# Side-chain swaps in an antibody Fv against a STAS domain-containing protein

The target is a STAS domain-containing protein, and the sequence used here may be only one domain of it.

Target sequence: MTEIHSHVLDPGRNRNGEDPLVPFLLGARHMPVAISARDVLRLDAHRLQILLVAQRQWQAEELPFTLSDITESFRAGLERLGLPATQFDRENAEPGPASGPENGKEALQ

Starting antibody Fv: VH: QVQLVQSGAEVKKPGASVKVSCKAFGYTFTDSVIHWVRQAPGQGLEWVGWIIIDVPWIRYAQKFQGRVTMTRDTSISTAYMELSRLRSDDTAVYYCARSLNGHFGTLASWGQGTMVTVSS VL: DIQMTQSPSSVSASVGDRVTIACQASQYIEDYLNWYQQRPGKAPQLLIYAASTLHSGVPSRFSGSGSGTDFTLTINSLQPEDFATYYCQQGLKGRLTFGGGTKLEIK

Residues are numbered sequentially along each chain, not by an antibody scheme. The site consisted mostly of target loops: the N-terminus from Met1 to Ile4, the stretch from Arg29 to Pro32, and a segment running from a helix at Ala60 and Glu61, through Glu62, Leu63 and Pro64, into a strand at Thr66. Another loop, around Glu94, lay at the edge.

In the starting design, the heavy chain covered the target's N-terminus and a nonpolar patch formed by Ile4, Pro32, Leu63 and Pro64. The light chain faced a more polar surface that included target Arg29, His30, Glu61 and Glu62. All structures and binding effects described here are computed estimates, not measurements.

## 1. Light Arg95→Ser

Light Arg95→Ser yielded a binder predicted to grip the target more firmly than the starting design did. In CDR-L3, the arginine had rested against target Glu62 and formed a salt bridge with it. Serine instead hydrogen-bonded to that glutamate through both its backbone and its hydroxyl.

The binder also shifted. Heavy Ile52 reached target Pro64, light Tyr32 gained a hydrogen bond to target His30, and light Lys93 settled against target Glu62. In exchange, heavy Arg59 and light Lys93 lost hydrogen bonds to the target backbone, and heavy Phe104 left target Met31. A short polar residue may hold this carboxylate more precisely than a long, flexible one. The swap was carried forward.

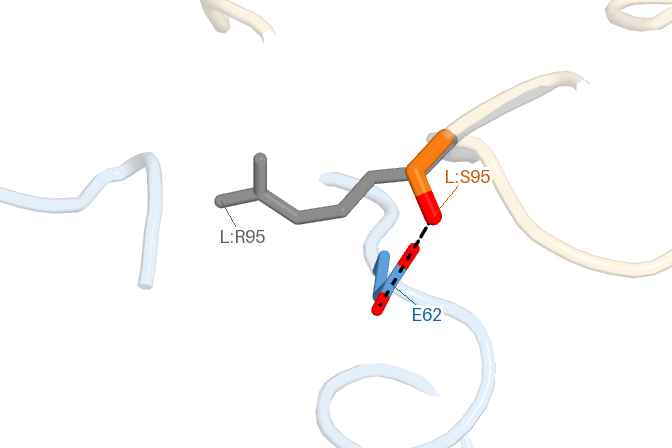
Light Arg95→Ser beside target Glu62, with the old binder laid onto the new pose, the old side chain in gray, the new one in orange and the target in blue. Here and below, any dashes link polar atoms that lie close in one sampled model; only those that persist from model to model count as bonds in the text.

## 2. Heavy Phe104→Asn

In the heavy Phe104→Asn variant, predicted recognition of the target was far poorer than in the best design so far. The CDR-H3 phenylalanine had lain against target Pro32 and Leu63, whereas the variant could not be placed reliably on the target. Asparagine is smaller and polar, so it probably could not replace the ring as a cover for this nonpolar patch. Phenylalanine stayed.

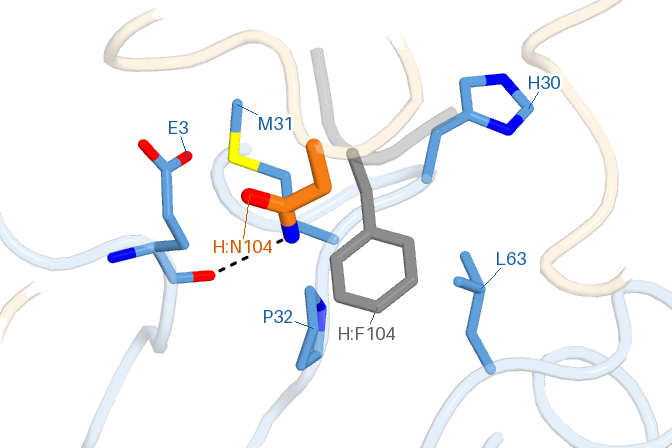
Heavy Phe104→Asn with target Glu3, His30, Met31, Pro32 and Leu63.

## 3. Light Gly94→Leu

Set against the best design so far, the light Gly94→Leu variant was predicted to bind much more weakly. This CDR-L3 glycine had made a backbone-to-backbone hydrogen bond with target Glu61. With leucine, the binder's position was too uncertain for new contacts to be read. Glycine allows close approaches and backbone angles that other residues find costly, and either could matter here. The swap was dropped.

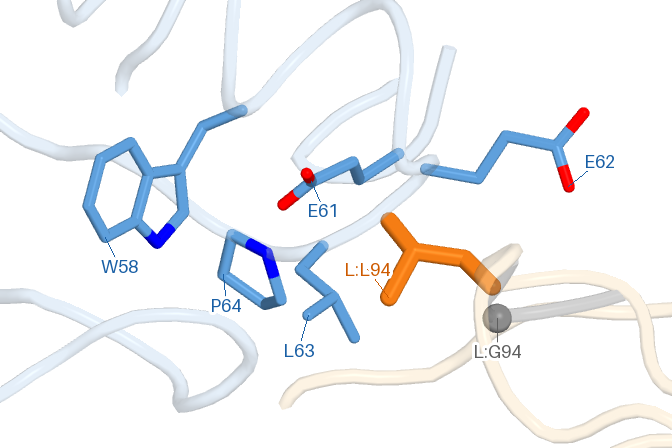
Light Gly94→Leu, with the variant laid onto the earlier design's pose, near target Trp58 and Glu61 through Pro64.

## 4. Heavy Trp57→Lys

Heavy Trp57→Lys gave a binder expected to hold the target far less firmly than the best design so far. From CDR-H2, the tryptophan had spanned target Ile4, Pro32, Pro64 and Thr66. No trustworthy arrangement of the complex emerged with lysine. A thin, flexible chain ending in a charge is presumably a poor substitute for a broad ring on such a largely nonpolar surface. Tryptophan was kept.

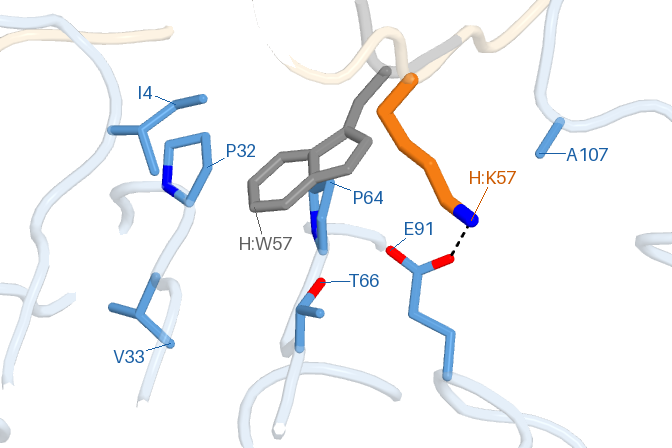
Heavy Trp57→Lys among target residues including Ile4, Pro32, Pro64 and Thr66.

## 5. Heavy Asp31→Trp

With heavy Asp31→Trp, modelled recognition was poorer than with the best design so far. The CDR-H1 aspartate had hydrogen-bonded to the backbone of target Met1 and touched both Met1 and Thr2. Tryptophan found no lasting contact, the binder moved, and heavy Ile52 came away from target Pro64. The larger side chain apparently gave up a polar hold on the N-terminus and supplied nothing in return. Aspartate remained.

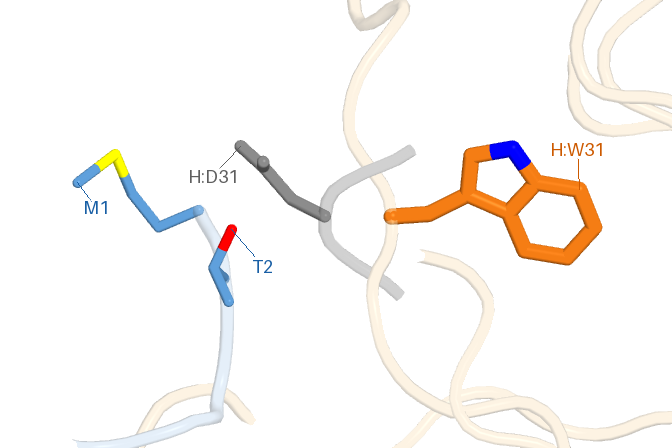
Heavy Asp31→Trp with target Met1 and Thr2.

## 6. Heavy Trp57→Tyr

The heavy Trp57→Tyr variant was computed to bind more weakly than the best design so far. In a shifted pose, tyrosine still met target Ile4, Pro64 and Thr66, but it missed Pro32. It did less harm than lysine had, which suggests that an aromatic face suits this position and that the larger indole covers it best. The swap was not adopted.

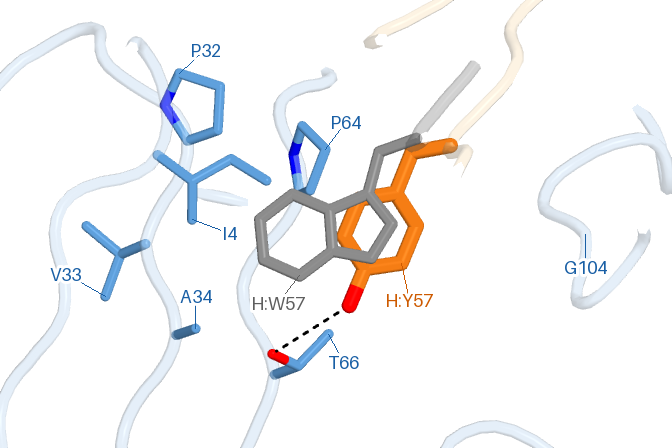
Heavy Trp57→Tyr with nearby target residues, including Ile4, Pro32, Pro64 and Thr66.

## 7. Light Tyr32→Asn

Light Tyr32→Asn produced a binder whose predicted grip was far looser than that of the best design so far. The CDR-L1 tyrosine had both pressed against target His30 and hydrogen-bonded to it. The variant had no dependable pose, so its contacts could not explain the result. Asparagine can form hydrogen bonds, but it may offer too little nonpolar surface to the histidine ring. It was set aside.

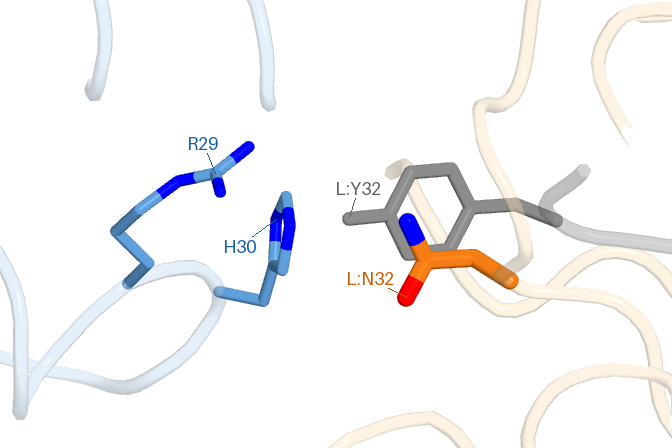
Light Tyr32→Asn beside target Arg29 and His30.

## 8. Heavy Val55→Met

In the heavy Val55→Met variant, computed recognition fell below that of the best design so far. The CDR-H2 valine had only grazed target Ile4. Methionine made fuller contact with it, and the binder shifted. That added contact does not account for the decline, although ordering a flexible side chain or moving the binder may have cost more than it returned. Valine was retained.

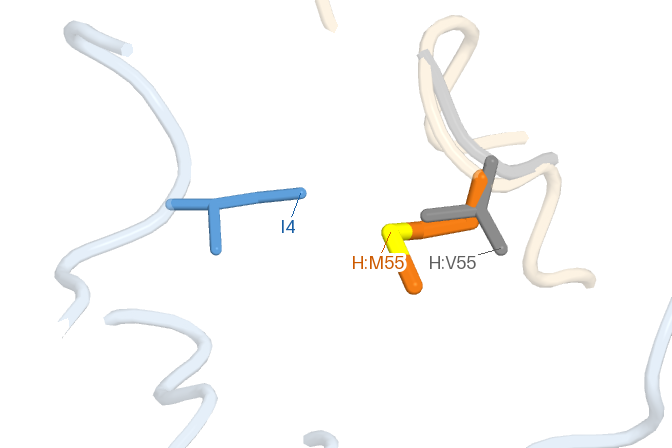
Heavy Val55→Met next to target Ile4, with the old binder laid onto the new pose.

## 9. Heavy Ile52→Met

Compared with the best design so far, the heavy Ile52→Met variant was predicted to bind far more weakly. The CDR-H2 isoleucine had fitted against target Ile4, Pro32 and Pro64, and methionine kept only Ile4 and Pro32. As the pose changed, heavy Val55 moved onto target Ile4, but heavy Trp57 lost target Pro32 and the backbone of heavy Gly102 lost its hydrogen bond to target Glu3.

Both side chains are nonpolar and similar in volume, so the branched shape of isoleucine was probably what mattered. It stayed in place.

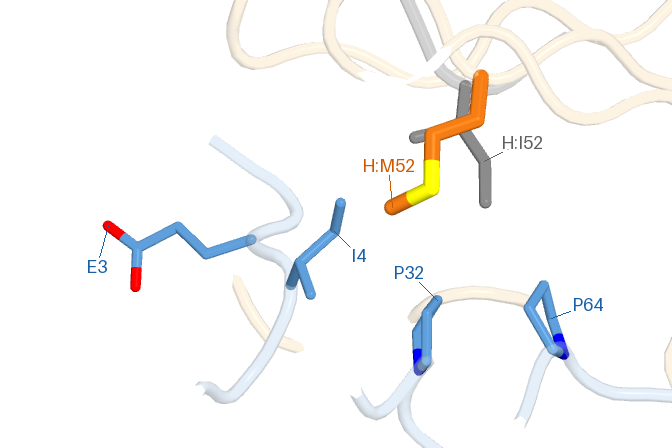
Heavy Ile52→Met with target Glu3, Ile4, Pro32 and Pro64.

## 10. Light Tyr32→Leu

Light Tyr32→Leu yielded a binder modelled to grip the target far more firmly than the best design so far. Leucine stayed against target His30 without the tyrosine's hydrogen bond, and neighboring light Glu30 now bonded to the histidine instead. Light Leu92 traded target His30 for Glu61, while heavy Trp57 lost touch with target Pro32.

Taken with the asparagine result, this suggests that light position 32 chiefly needed to provide nonpolar bulk. Leucine may have done so while leaving room for a neighbor to make the polar contact. The swap was carried forward alongside light Ser95.

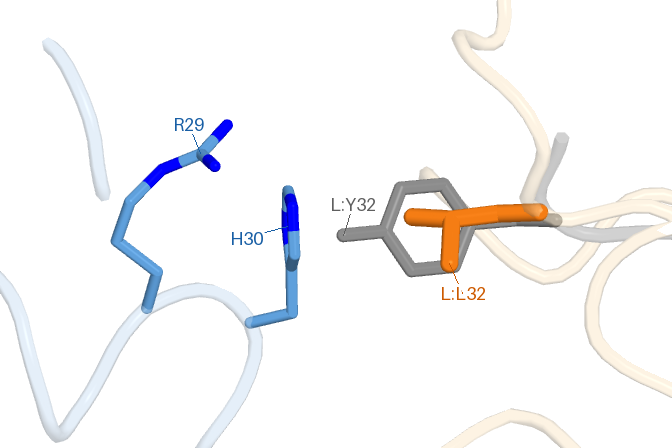
Light Tyr32→Leu beside target Arg29 and His30.

## 11. Light Gly94→Leu

When light Gly94→Leu was made in the design carrying light Leu32, predicted recognition was poorer than in the best design so far. This time the contacts could be read. The backbone hydrogen bond to target Glu61 survived, leucine touched target Leu63, and heavy Phe104 reached target Met31 as the binder shifted.

These gains do not explain the loss. Since leucine fared poorly in both backgrounds, the loop may simply sit better with a glycine, which was kept.

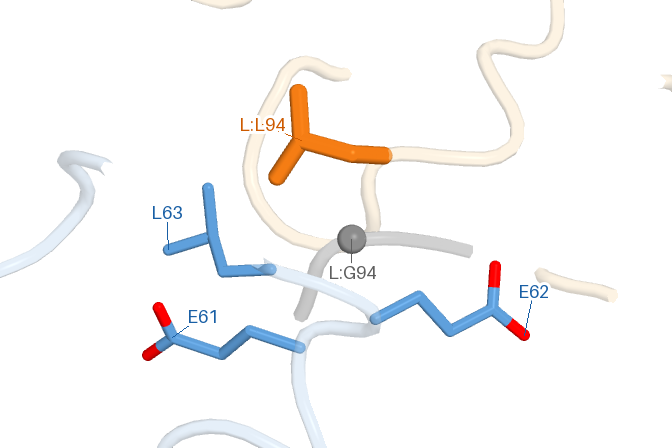
Light Gly94→Leu with target Glu61, Glu62 and Leu63.

## 12. Heavy Ile58→Leu

The heavy Ile58→Leu variant and the best design so far were predicted to bind about equally well. At this CDR-H2 position, either residue made a backbone-to-backbone hydrogen bond with target Glu94 and lay against target Gly96. A bond between main chains need not depend much on the side chain, which fits the unchanged outcome. Isoleucine stayed.

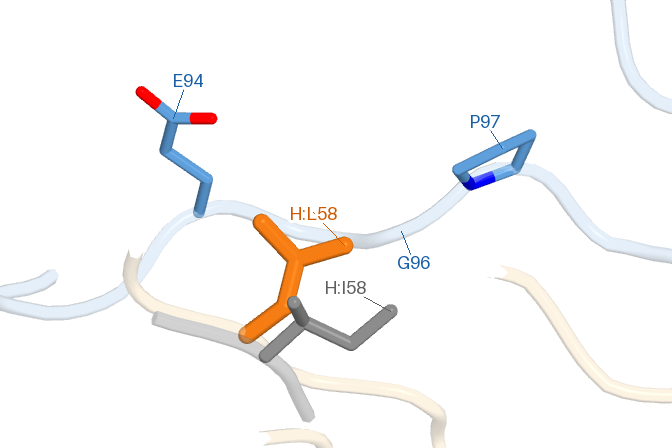
Heavy Ile58→Leu near target Glu94, Gly96 and Pro97.

## 13. Heavy Asp31→Trp

Heavy Asp31→Trp, now in the light Leu32 background, gave a binder expected to hold the target far less firmly than the best design so far. The aspartate's contacts with target Met1 and Thr2 disappeared, and tryptophan leaned on target Ile4 instead. The binder moved, breaking the hydrogen bond from heavy Gly102 to target Glu3.

Light Lys93 replaced light Leu92 against target Glu61, and light Glu30 drew away from that residue's like charge. Neither this relief nor the new nonpolar contact seemed to offset the lost bonds at the target's N-terminus. Aspartate was again retained.

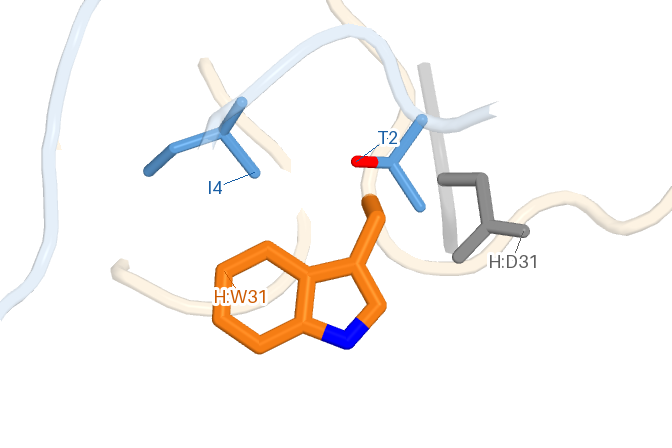
Heavy Asp31→Trp near target Thr2 and Ile4, with the old binder laid onto the new pose.

## 14. Heavy Ile58→His

In the heavy Ile58→His variant, predicted recognition was intact, about level with the best design so far. Histidine preserved the backbone bond to target Glu94 and the contact with Gly96. It also rested on target Glu94 and hydrogen-bonded to the backbones of Pro95 and Gly96. The extra contacts brought no clear benefit, perhaps because this outlying, proline- and glycine-rich stretch of the target is mobile. The swap was not carried forward.

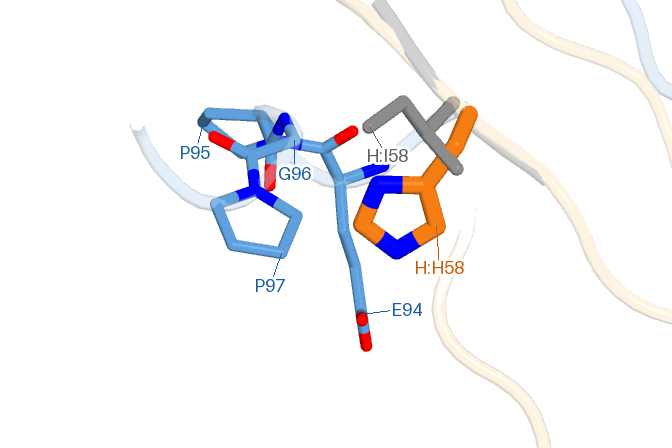
Heavy Ile58→His with target Glu94, Pro95, Gly96 and Pro97.

## 15. Heavy Ser99→Ile

Against the best design so far, the heavy Ser99→Ile variant was predicted to bind more tightly. The CDR-H3 serine had made no consistent contact with the target, whereas isoleucine reached target Glu3. Although glutamate ends in a charge, its methylene groups offer a surface for nonpolar packing. Isoleucine plausibly filled unused space beside them, and it left the other contacts undisturbed. The swap was kept.

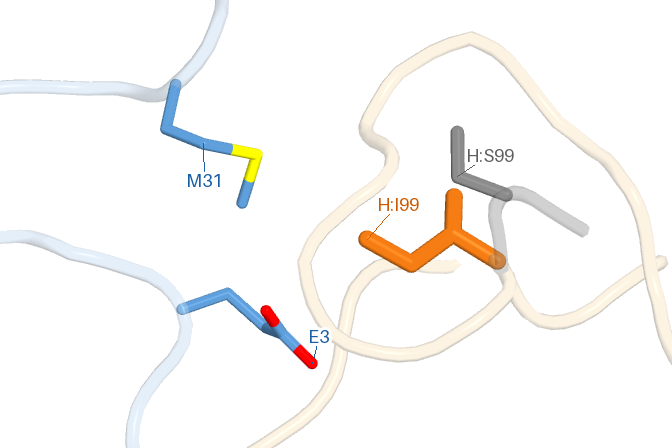
Heavy Ser99→Ile with target Glu3 and Met31.

## The best design overall

The best design combined light Tyr32→Leu/Arg95→Ser with heavy Ser99→Ile. It was predicted to bind far better than the starting design, and its interface was modelled with confidence.

Final antibody Fv: VH: QVQLVQSGAEVKKPGASVKVSCKAFGYTFTDSVIHWVRQAPGQGLEWVGWIIIDVPWIRYAQKFQGRVTMTRDTSISTAYMELSRLRSDDTAVYYCARILNGHFGTLASWGQGTMVTVSS VL: DIQMTQSPSSVSASVGDRVTIACQASQYIEDLLNWYQQRPGKAPQLLIYAASTLHSGVPSRFSGSGSGTDFTLTINSLQPEDFATYYCQQGLKGSLTFGGGTKLEIK

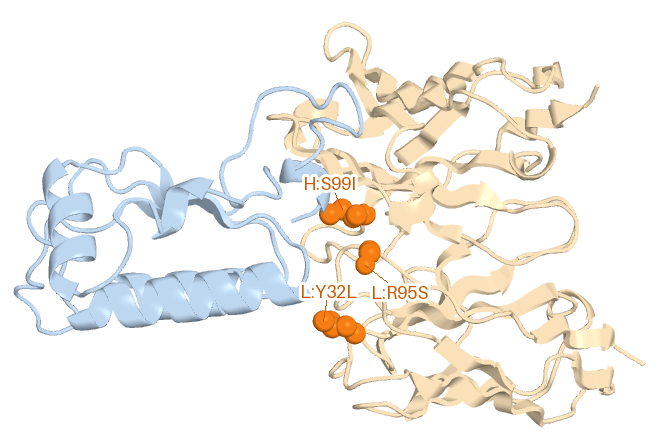
The whole final complex, with the target in pale blue, the binder in pale orange and the side chains that differ from the start as orange spheres.

## What this target wants from a binder

On the heavy chain, the predictions favored well-shaped nonpolar residues over target Ile4, Pro32, Leu63 and Pro64: branched Ile52, broad Trp57 and aromatic Phe104. At the target's N-terminus, they favored heavy Asp31 bonding to the backbone of Met1, with heavy Ile99 and the backbone of heavy Gly102 meeting Glu3.

On the light chain, they favored nonpolar Leu32 against target His30, Gly94 beside the backbone of target Glu61, and small, polar Ser95 hydrogen-bonding to target Glu62.

The predictions argued against asparagine at heavy 104 or light 32, lysine or a smaller ring at heavy 57, methionine at heavy 52 or 55, and bulky replacements at heavy 31 or light 94. Heavy position 58 tolerated leucine and histidine without gaining from either. Added contact alone was a poor guide: the predictions favored side chains that fitted the available space while preserving the nonpolar core and the backbone hydrogen bonds around it.